An arginine stood out from a β-strand of the target, flanked by isoleucine and leucine side chains, so that the site presented a positive charge amid hydrophobic surface. The target was the ATP synthase epsilon chain from Proteiniclasticum sp. QWL-01, and the binder was a nanobody. All structures and effects on binding described here were computed predictions, not measurements.

Target sequence: MHLKIVTMEQTLWDEEILSIQAESPTGQFVILSHHAPLIAMTIPSPTVLTLADRQKKILYTGDGILRVLNNEVIFITDQAEWKEALDATGIRAQLATVERELTSPGAPTHLKEEKIRLTAQLKTALLPE

Starting nanobody: QVQLVETGGGLVQPGGSLKLSCAASGSTSGILLYGWYRQAPGKQRELVATMAFDGSTDSEDSVKGRFTISRDNAKNTVYLQMNSLKPEDTAVYYCNAIKFSRGGTSYWGQGTQVTVSS

Computed backbone of the complex, before any changes:
């Protein structure tokens, strides 16, 4: 099936795949070829592509929409980053800082969103192969 | 909040054409995906066509080549041009819009009836 992954800034992927694994508020799901029509909302999480040669490509994706129609998938997300570009050590340090600041009374609301993002990016960076 | 209003439904003979409109109002910036759905009596609502924010479109195989989704950004309006209509196209047609949010936010219109009969 054909997959396109886009943000407001760029197209990250526009090629054939065997499957895509993503996460919605209700849990992880997998799209295979000839899947019925679907609109799924996605949350900050790892996204896993399986290619024709059975190799996997792994990326972080933020909030988004995954549409399946006519054996074509478009994944629209607010942020996307390939696993290989994620710095696990730097993400751990940022996450530790954010978690410390969140223990303060009246912590800014953007820190909760940062924690969600950094947690998902760290999970993505640490996924095997 | 986004409000969606569908217009343009009606009664048409087989082989005829209709153009549906979906006017969006309210906080319409940040809409990522417009969709047209339809629901025939006793059936589940089904996805017919979509338009993403980047202008890319797709449609269900059964309507491909007959239905065209388009947009007028100045009017915040999405259209569904329906040609070569068949009795099987008889349904209530709904417009849908999705914005970015945690888990997505989905907005629906009230629908417009399309009836194809001789």
């Amino acid at each position: 099936m054909h997959l396109k992954i886009v943000t407001m800034e760029q197209t990250l992927w526009d090629e054939e795949i065997l499957s895509i694994q993503a996460e919605s508020p209700t849990g992880q799901f997998v799209i295979l070829s000839h899947h019925a029509p679907l609109i799924a909302m996605t949350i900050p999480s790892p996204t896993v592509l399986t290619l024709a040669d059975r190799q996997k490509k792994i990326l972080y994706t933020g909030d988004g929409i995954l549409r399946v129609l006519n054996n074509e998938v478009i994944f629209i997300t607010d942020q996307a980053e390939w696993k290989e570009a994620l710095d696990a050590t730097g993400i751990r340090a940022q996450l530790a800082t954010v978690e410390r600041e969140l223990t303060s009374p009246g912590a800014p609301t953007h820190l909760k969103e940062e924690k969600i993002r950094l947690t998902a990016q760290l999970k993505t960076a640490l996924l095997p192969e | 909040q986004v409000q969606l209003v569908e217009t343009g439904g009606g009664l048409v003979q087989p082989g005829g054409s209709l153009k549906l409109s979906c006017a969006a109002s309210g906080s319409t910036s940040g809409i990522l995906l417009y969709g047209w759905y339809r629901q025939a009596p006793g059936k589940q609502r089904e996805l017919v066509a979509t338009m993403a924010f980047d202008g890319s479109t797709d449609s269900e195989d059964s309507v491909k080549g007959r239905f065209t989704i388009s947009r007028d950004n100045a009017k915040n309006t999405v259209y569904l041009q329906m040609n070569s209509l068949k009795p099987e196209d008889t349904a209530v047609y709904y417009c849908n819009a999705i914005k970015f949010s945690r888990g997505g936010t989905s907005y629906w219109g009230q629908g417009t009836q399309v009836t194809v009969s001789s």

Numbering runs sequentially along each chain, without an antibody scheme. At the start, the nanobody's CDR2 met the arginine, target Arg67, while CDR1 and CDR3 covered neighbouring Ile65. Each candidate carried swaps in the nanobody and was compared with the reference, the best design up to that point.

## Candidate 1: D58N and F100K

In CDR2, Asp58 formed a salt bridge with target Arg67 and touched Leu69, but lay near the like charge of Glu72. In CDR3, Phe100 rested against target Asp63, Gly64, Ile76, Thr77 and Asp78. Swapping both was predicted to be beneficial, and this candidate became the reference.

Asn58 hydrogen-bonded to target Glu72 and the Leu69 backbone while still packing against Arg67, and Lys100 paired with target Asp78. Both swaps plausibly suited their acidic neighbours better, though their contributions could not be separated.

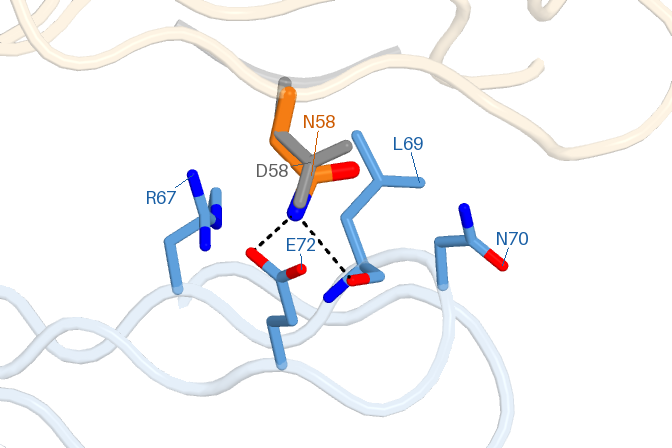
D58N is shown beside target Arg67, Leu69, Asn70 and Glu72, with the old side chain gray, the new one orange and target residues blue. The close-ups each come from a single predicted structure, whose polar contacts are dashed; the discussion ignores those that don't recur across predictions.

## Candidate 2: D54Y and N58Q

Asp54 of CDR2 formed a salt bridge with target Lys4, and Asn58 bonded to target Glu72 and Leu69. With both replaced, the nanobody was less likely to bind, by the model.

Tyr54 lay against target Val6, leaving the salt bridge broken. The longer Gln58 kept the bond to Glu72 but missed the Leu69 backbone. These losses apparently outweighed new hydrogen bonds between binder Asp61 and target Asn70.

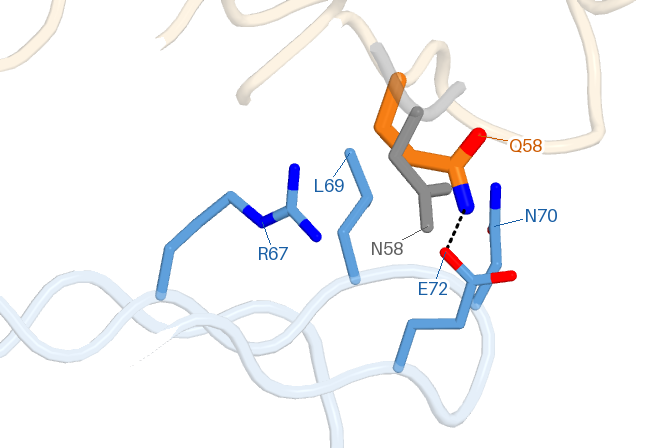
N58Q is shown with target Arg67, Leu69, Asn70 and Glu72.

## Candidate 3: S56D and G103L

Ser56 of CDR2 only grazed target Lys4 and Ile74, as Gly103 of CDR3 did target Met41 and Asp63. The model rated this candidate more likely to bind, and both swaps were carried forward.

Asp56 bridged target Lys4 and Arg67 and packed against Ile74, whereas Leu103 merely brushed Met41. An acid between two basic groups seemed the likelier source of the gain, which came despite binder Lys100 losing its salt bridge.

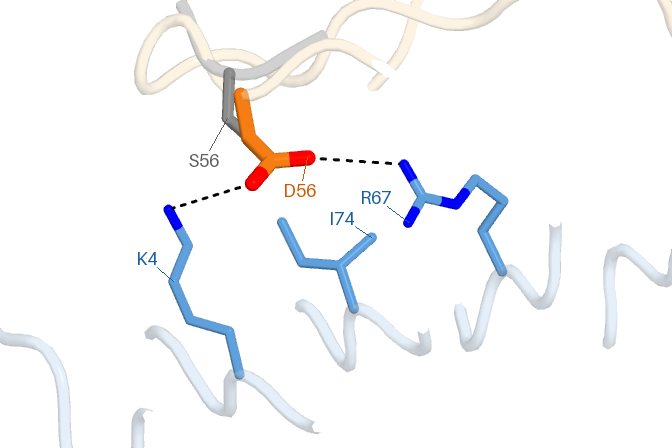
S56D is shown with target Lys4, Arg67 and Ile74.

## Candidate 4: L33M and T50V

Leu33 of CDR1 and Thr50 of CDR2 both leaned on target Arg67, with Thr50 also hydrogen-bonding to it. The predicted effect was strongly deleterious, and the reference stood.

Met33 reached target Ile65 as well as Arg67. Valine resembles threonine in shape but lacks its hydroxyl, so Val50 kept the packing and lost the bond, perhaps leaving the arginine's polar end poorly satisfied.

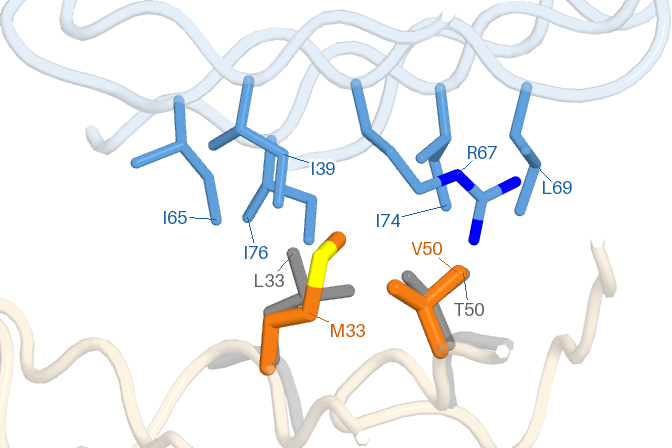
L33M and T50V are shown with target Ile65, Arg67 and nearby hydrophobic residues.

## Candidate 5: T50Y and R102K

Thr50 held target Arg67, while Arg102 of CDR3 by now made only glancing contact with target Asp63 and Ile116. These swaps were predicted to be deleterious.

The nanobody adopted a different pose, with Tyr50 against target Ile39, Ile65 and Arg67 but without the hydrogen bond. Lys102 found no stable partner. The ring may have been too bulky for the original arrangement.

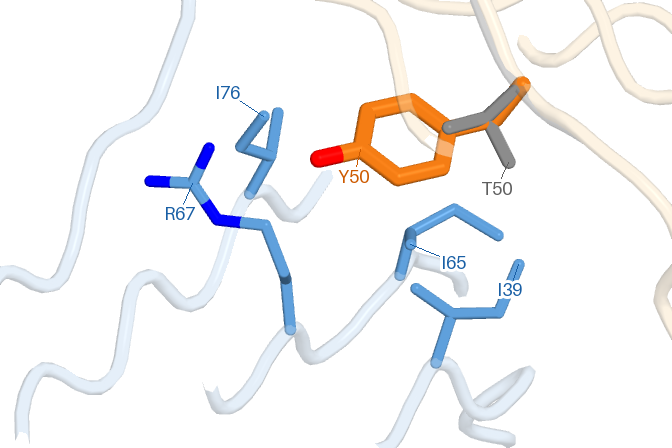
T50Y is shown with target Ile39, Ile65, Arg67 and Ile76, the old binder being laid onto the new pose.

## Candidate 6: F53V and R102K

Phe53 of CDR2 covered a hydrophobic patch formed by target Val6, Met8 and Ile76, and Arg102 skimmed target Asp63 and Ile116. By the model, binding became less likely.

Val53 scarcely reached Ile76, and Lys102 lay loosely near target Asp63 and Glu113. Because position 102 had contributed little contact, uncovering the patch was the more plausible cause.

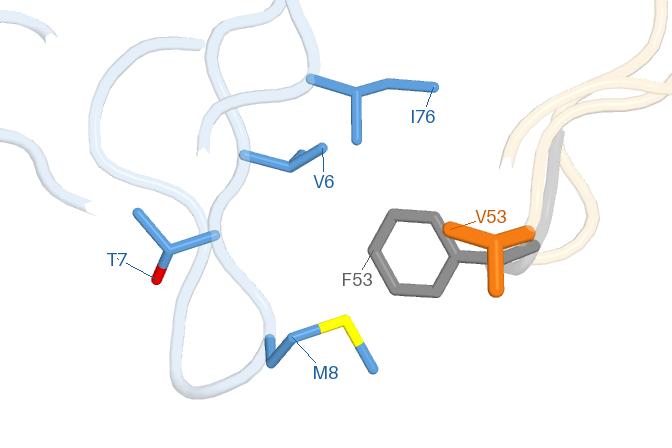
F53V is shown with target Val6, Thr7, Met8 and Ile76.

## Candidate 7: F53I and N58I

Phe53 spanned the same patch, and Asn58 bonded to target Leu69 and Glu72. Isoleucine at both positions was predicted to be deleterious.

Of the patch, Ile53 retained only Met8, suggesting that a branched chain could not match the ring's reach. Ile58 packed along target Arg67, Leu69, Asn70 and Glu72 without hydrogen bonds, at an uncertain cost.

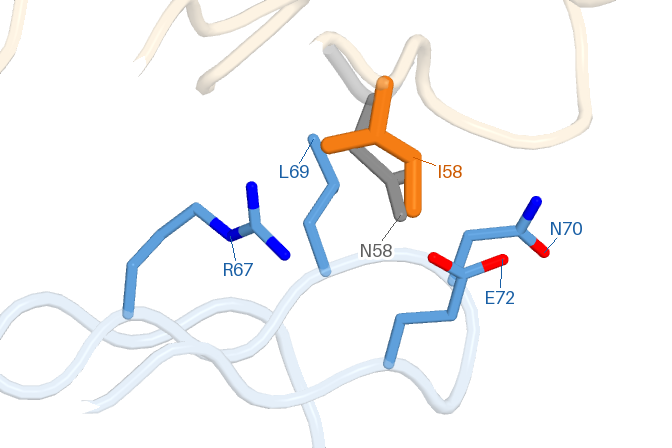
N58I is shown with target Arg67, Leu69, Asn70 and Glu72.

## Candidate 8: T50F and D54Y

Thr50 and Asp54 supplied polar partners for target Arg67 and Lys4, respectively. This candidate was much less likely to bind, by the model.

Phe50 packed against target Arg67, Leu69 and Ile74, and Tyr54 against Lys4, Val6 and Ile76. Binder Tyr37 gained a hydrogen bond to Arg67, but framework Leu47 lost target Pro37 and Ile39. Aromatic packing seemed a poor substitute for the original polar pairings.

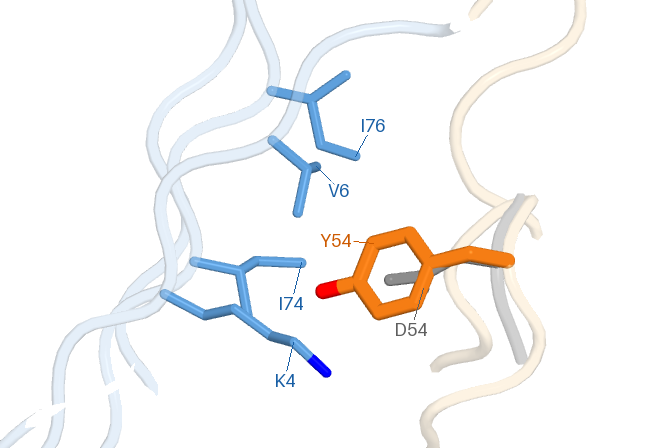
D54Y is shown with target Lys4, Val6, Ile74 and Ile76.

## Candidate 9: F53D and D54N

Phe53 lay on the target's Val6 patch, and adjacent Asp54 paired with target Lys4. The swaps were predicted to be severely deleterious.

The model could not place the nanobody with confidence, so no new contacts could be assigned. Presenting a charge to hydrophobic surface while neutralizing the lysine's partner may have removed neighbouring anchors together.

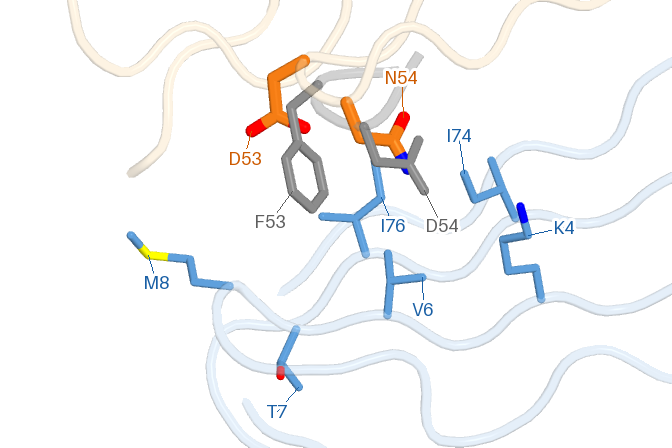
F53D and D54N are shown with target Lys4, Val6, Met8 and Ile76.

## Candidate 10: T57A, L103R and G104L

Thr57 of CDR2 had no lasting contact with the target, and Leu103 and Gly104 of CDR3 only brushed target Met41. Together the swaps were predicted to be beneficial, and all entered the reference.

Ala57 and Arg103 made no stable contacts, but Leu104 settled against target Met41, Asp63, Gly64 and Ile65. Binder Leu33 shifted from target Arg67 to Ile65, and Asp56 came near the like charge of target Glu72. The added packing at position 104 was the likeliest explanation, although it was not tested alone.

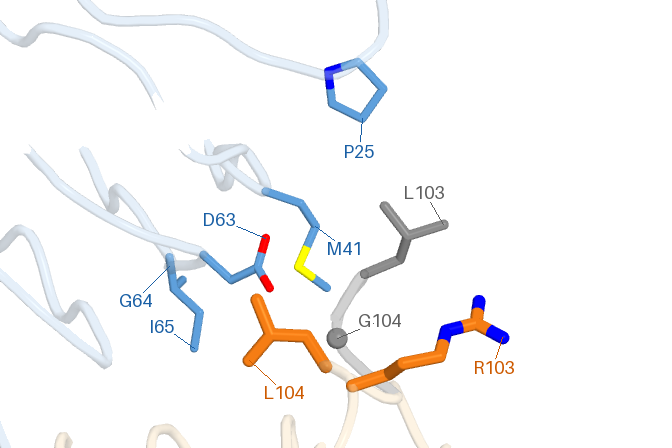
G104L and L103R are shown with target Pro25, Met41, Asp63, Gly64 and Ile65.

## Candidate 11: T50S and D54E

Thr50 bonded to target Arg67, and Asp54 to target Lys4. Both swaps preserved the functional group, and the model judged binding far less likely.

Ser50 kept its hydrogen bond, but Glu54 lost the lysine, and binder Phe53 slipped off target Val6 and Met8. Side-chain length and shape therefore appeared to matter here along with chemistry.

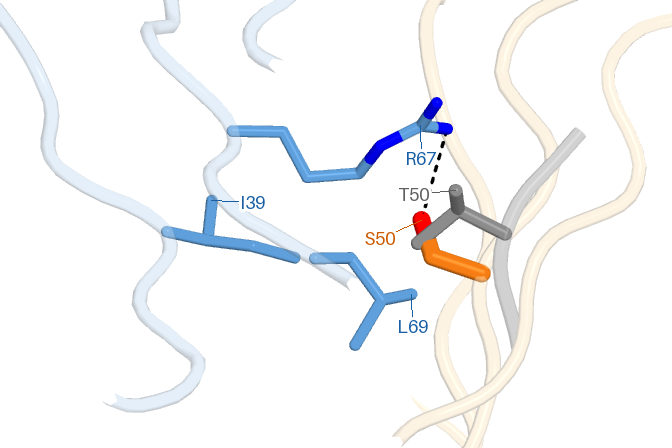
T50S is shown with target Ile39, Arg67 and Leu69.

## Candidate 12: L32I and N58L

Leu32 of CDR1 packed against target Ile65 and Ile76, and Asn58 bonded to target Leu69 and Glu72. The pair was predicted to be neutral and was not carried forward.

Ile32 kept the same partners. Leu58 gave up the hydrogen bonds but packed against target Leu69, Asn70 and Glu72, while binder Ser59 and Asp61 gained bonds to Asn70. These gains may have compensated, suggesting that asparagine was not essential.

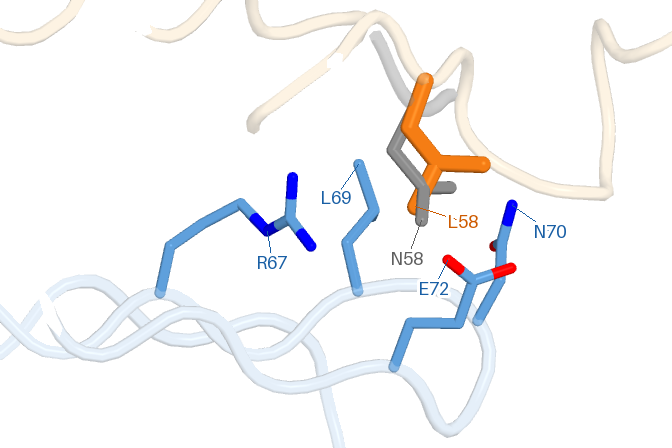
N58L is shown with target Arg67, Leu69, Asn70 and Glu72.

## Candidate 13: L33E and D54Y

Leu33 now rested on target Ile65, and Asp54 still paired with target Lys4. A strongly deleterious effect was predicted.

Glu33 formed a salt bridge with target Arg67 and touched Ile76, but neither it nor binder Leu32 covered Ile65. Tyr54 packed against target Lys4 and Val6, and binder Phe53 lost Val6. The new charge pair apparently could not repay the broken one and the disturbed hydrophobic packing.

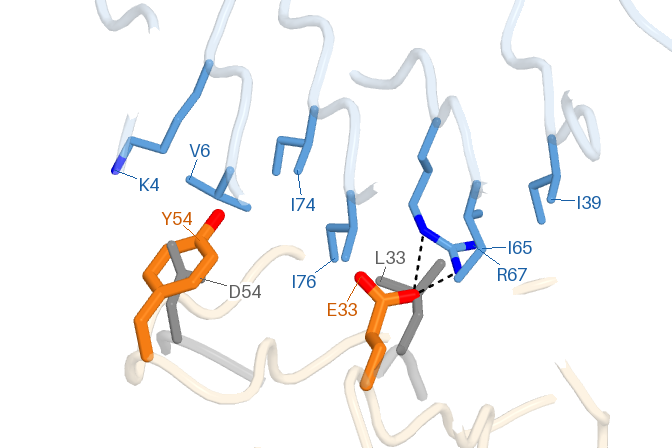
L33E and D54Y are shown with target Lys4, Val6, Ile65, Arg67 and Ile76.

## Candidate 14: F53L and S59E

Phe53 covered target Val6, Met8 and Ile76, while Ser59 of CDR2 lightly touched target Leu69 and Asn70. The resulting nanobody was less likely to bind, by the model.

Glu59 remained as peripheral as the serine. Leu53 held Met8 and Ile76 but fell short of Val6, again suggesting that the patch needed the ring's breadth.

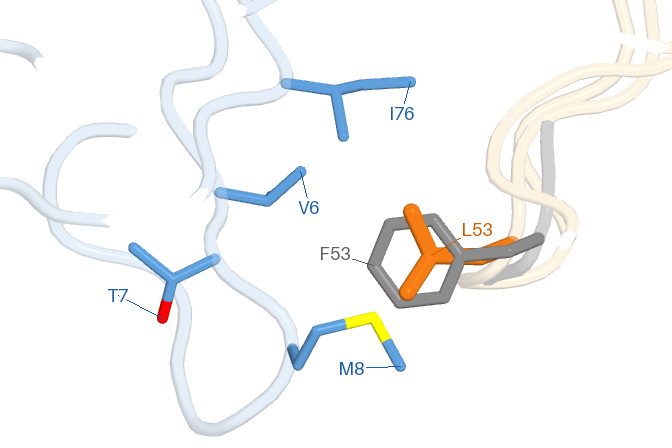
F53L is shown with target Val6, Thr7, Met8 and Ile76.

## Candidate 15: A52G, S59G and I98L

In CDR2, Ala52 grazed target Ile74 and Ile76, and Ser59 grazed Leu69 and Asn70. Ile98 of CDR3 packed against target Met41 and Ile65. The combination was predicted to be highly deleterious.

Leu98 lost Met41, Gly52 hardly touched Ile76, and Gly59 made a backbone hydrogen bond to Asn70. Binder Asp56 also lost its bridge to target Lys4, possibly because the glycines loosened CDR2.

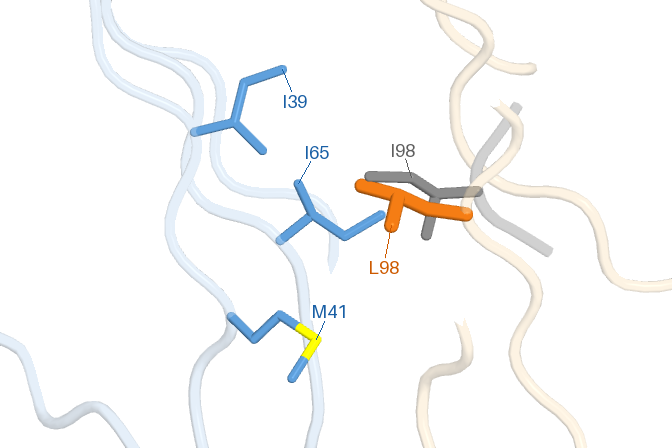
I98L is shown with target Ile39, Met41 and Ile65.

## Candidate 16: L33P, F53G and I98L

Leu33 and Ile98 shared target Ile65, Ile98 also met Met41, and Phe53 covered the Val6 patch. By the model, this candidate was far less likely to bind.

No reliable pose emerged. Glycine removed the ring and proline may have distorted CDR1, but the effect could not be assigned to any single swap.

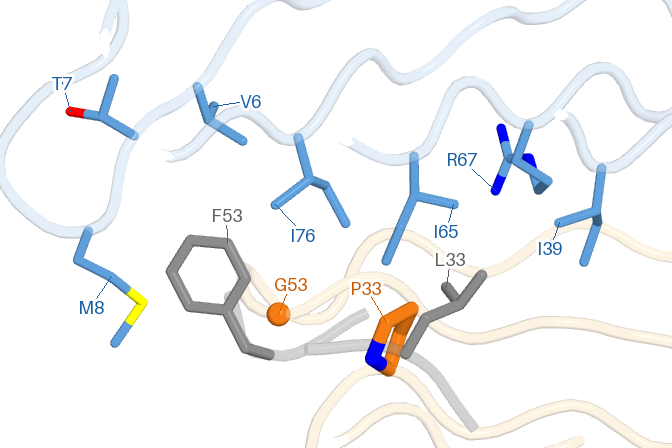
F53G and L33P are shown with target Val6, Met8, Ile65, Arg67 and Ile76, the variant being laid onto the earlier design's pose.

## What the target favored

Candidate 10 was the best design overall, carrying S56D, T57A, D58N, F100K, G103R and G104L relative to the start. Its interface was modelled with confidence, and it was predicted to be far more likely to bind than the starting nanobody.

Final nanobody: QVQLVETGGGLVQPGGSLKLSCAASGSTSGILLYGWYRQAPGKQRELVATMAFDGDANSEDSVKGRFTISRDNAKNTVYLQMNSLKPEDTAVYYCNAIKKSRRLTSYWGQGTQVTVSS

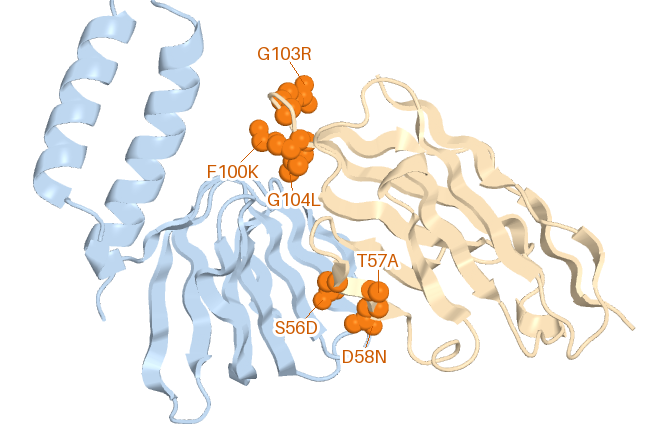
The final complex is shown with the target pale blue, the binder pale orange and the side chains that differ from the start as orange spheres.

Since swaps always came in groups, preferences at individual positions remained inferences. The predictions favored compact polar partners for the target's basic residues: binder Thr50 for Arg67, Asp54 for Lys4, and Asp56 between them. Beside target Glu72, they favored an uncharged residue at position 58, with asparagine retained and leucine tolerated. At the acidic edge, binder Lys100 and Arg102 paired with target Asp78 and Glu113 in the final model.

On the hydrophobic surface, the predictions favored binder Phe53 across target Val6, Met8 and Ile76, together with aliphatic side chains at positions 32, 33, 98 and 104 around target Ile65 and Met41. Framework Leu47 covered target Pro37, Ile39 and Leu69. The changes to avoid, by the model, were shrinking Phe53, placing acids on these hydrophobic patches, introducing glycine or proline into the CDR1 and CDR2 contacts, and replacing Thr50 or Asp54, even with close chemical relatives.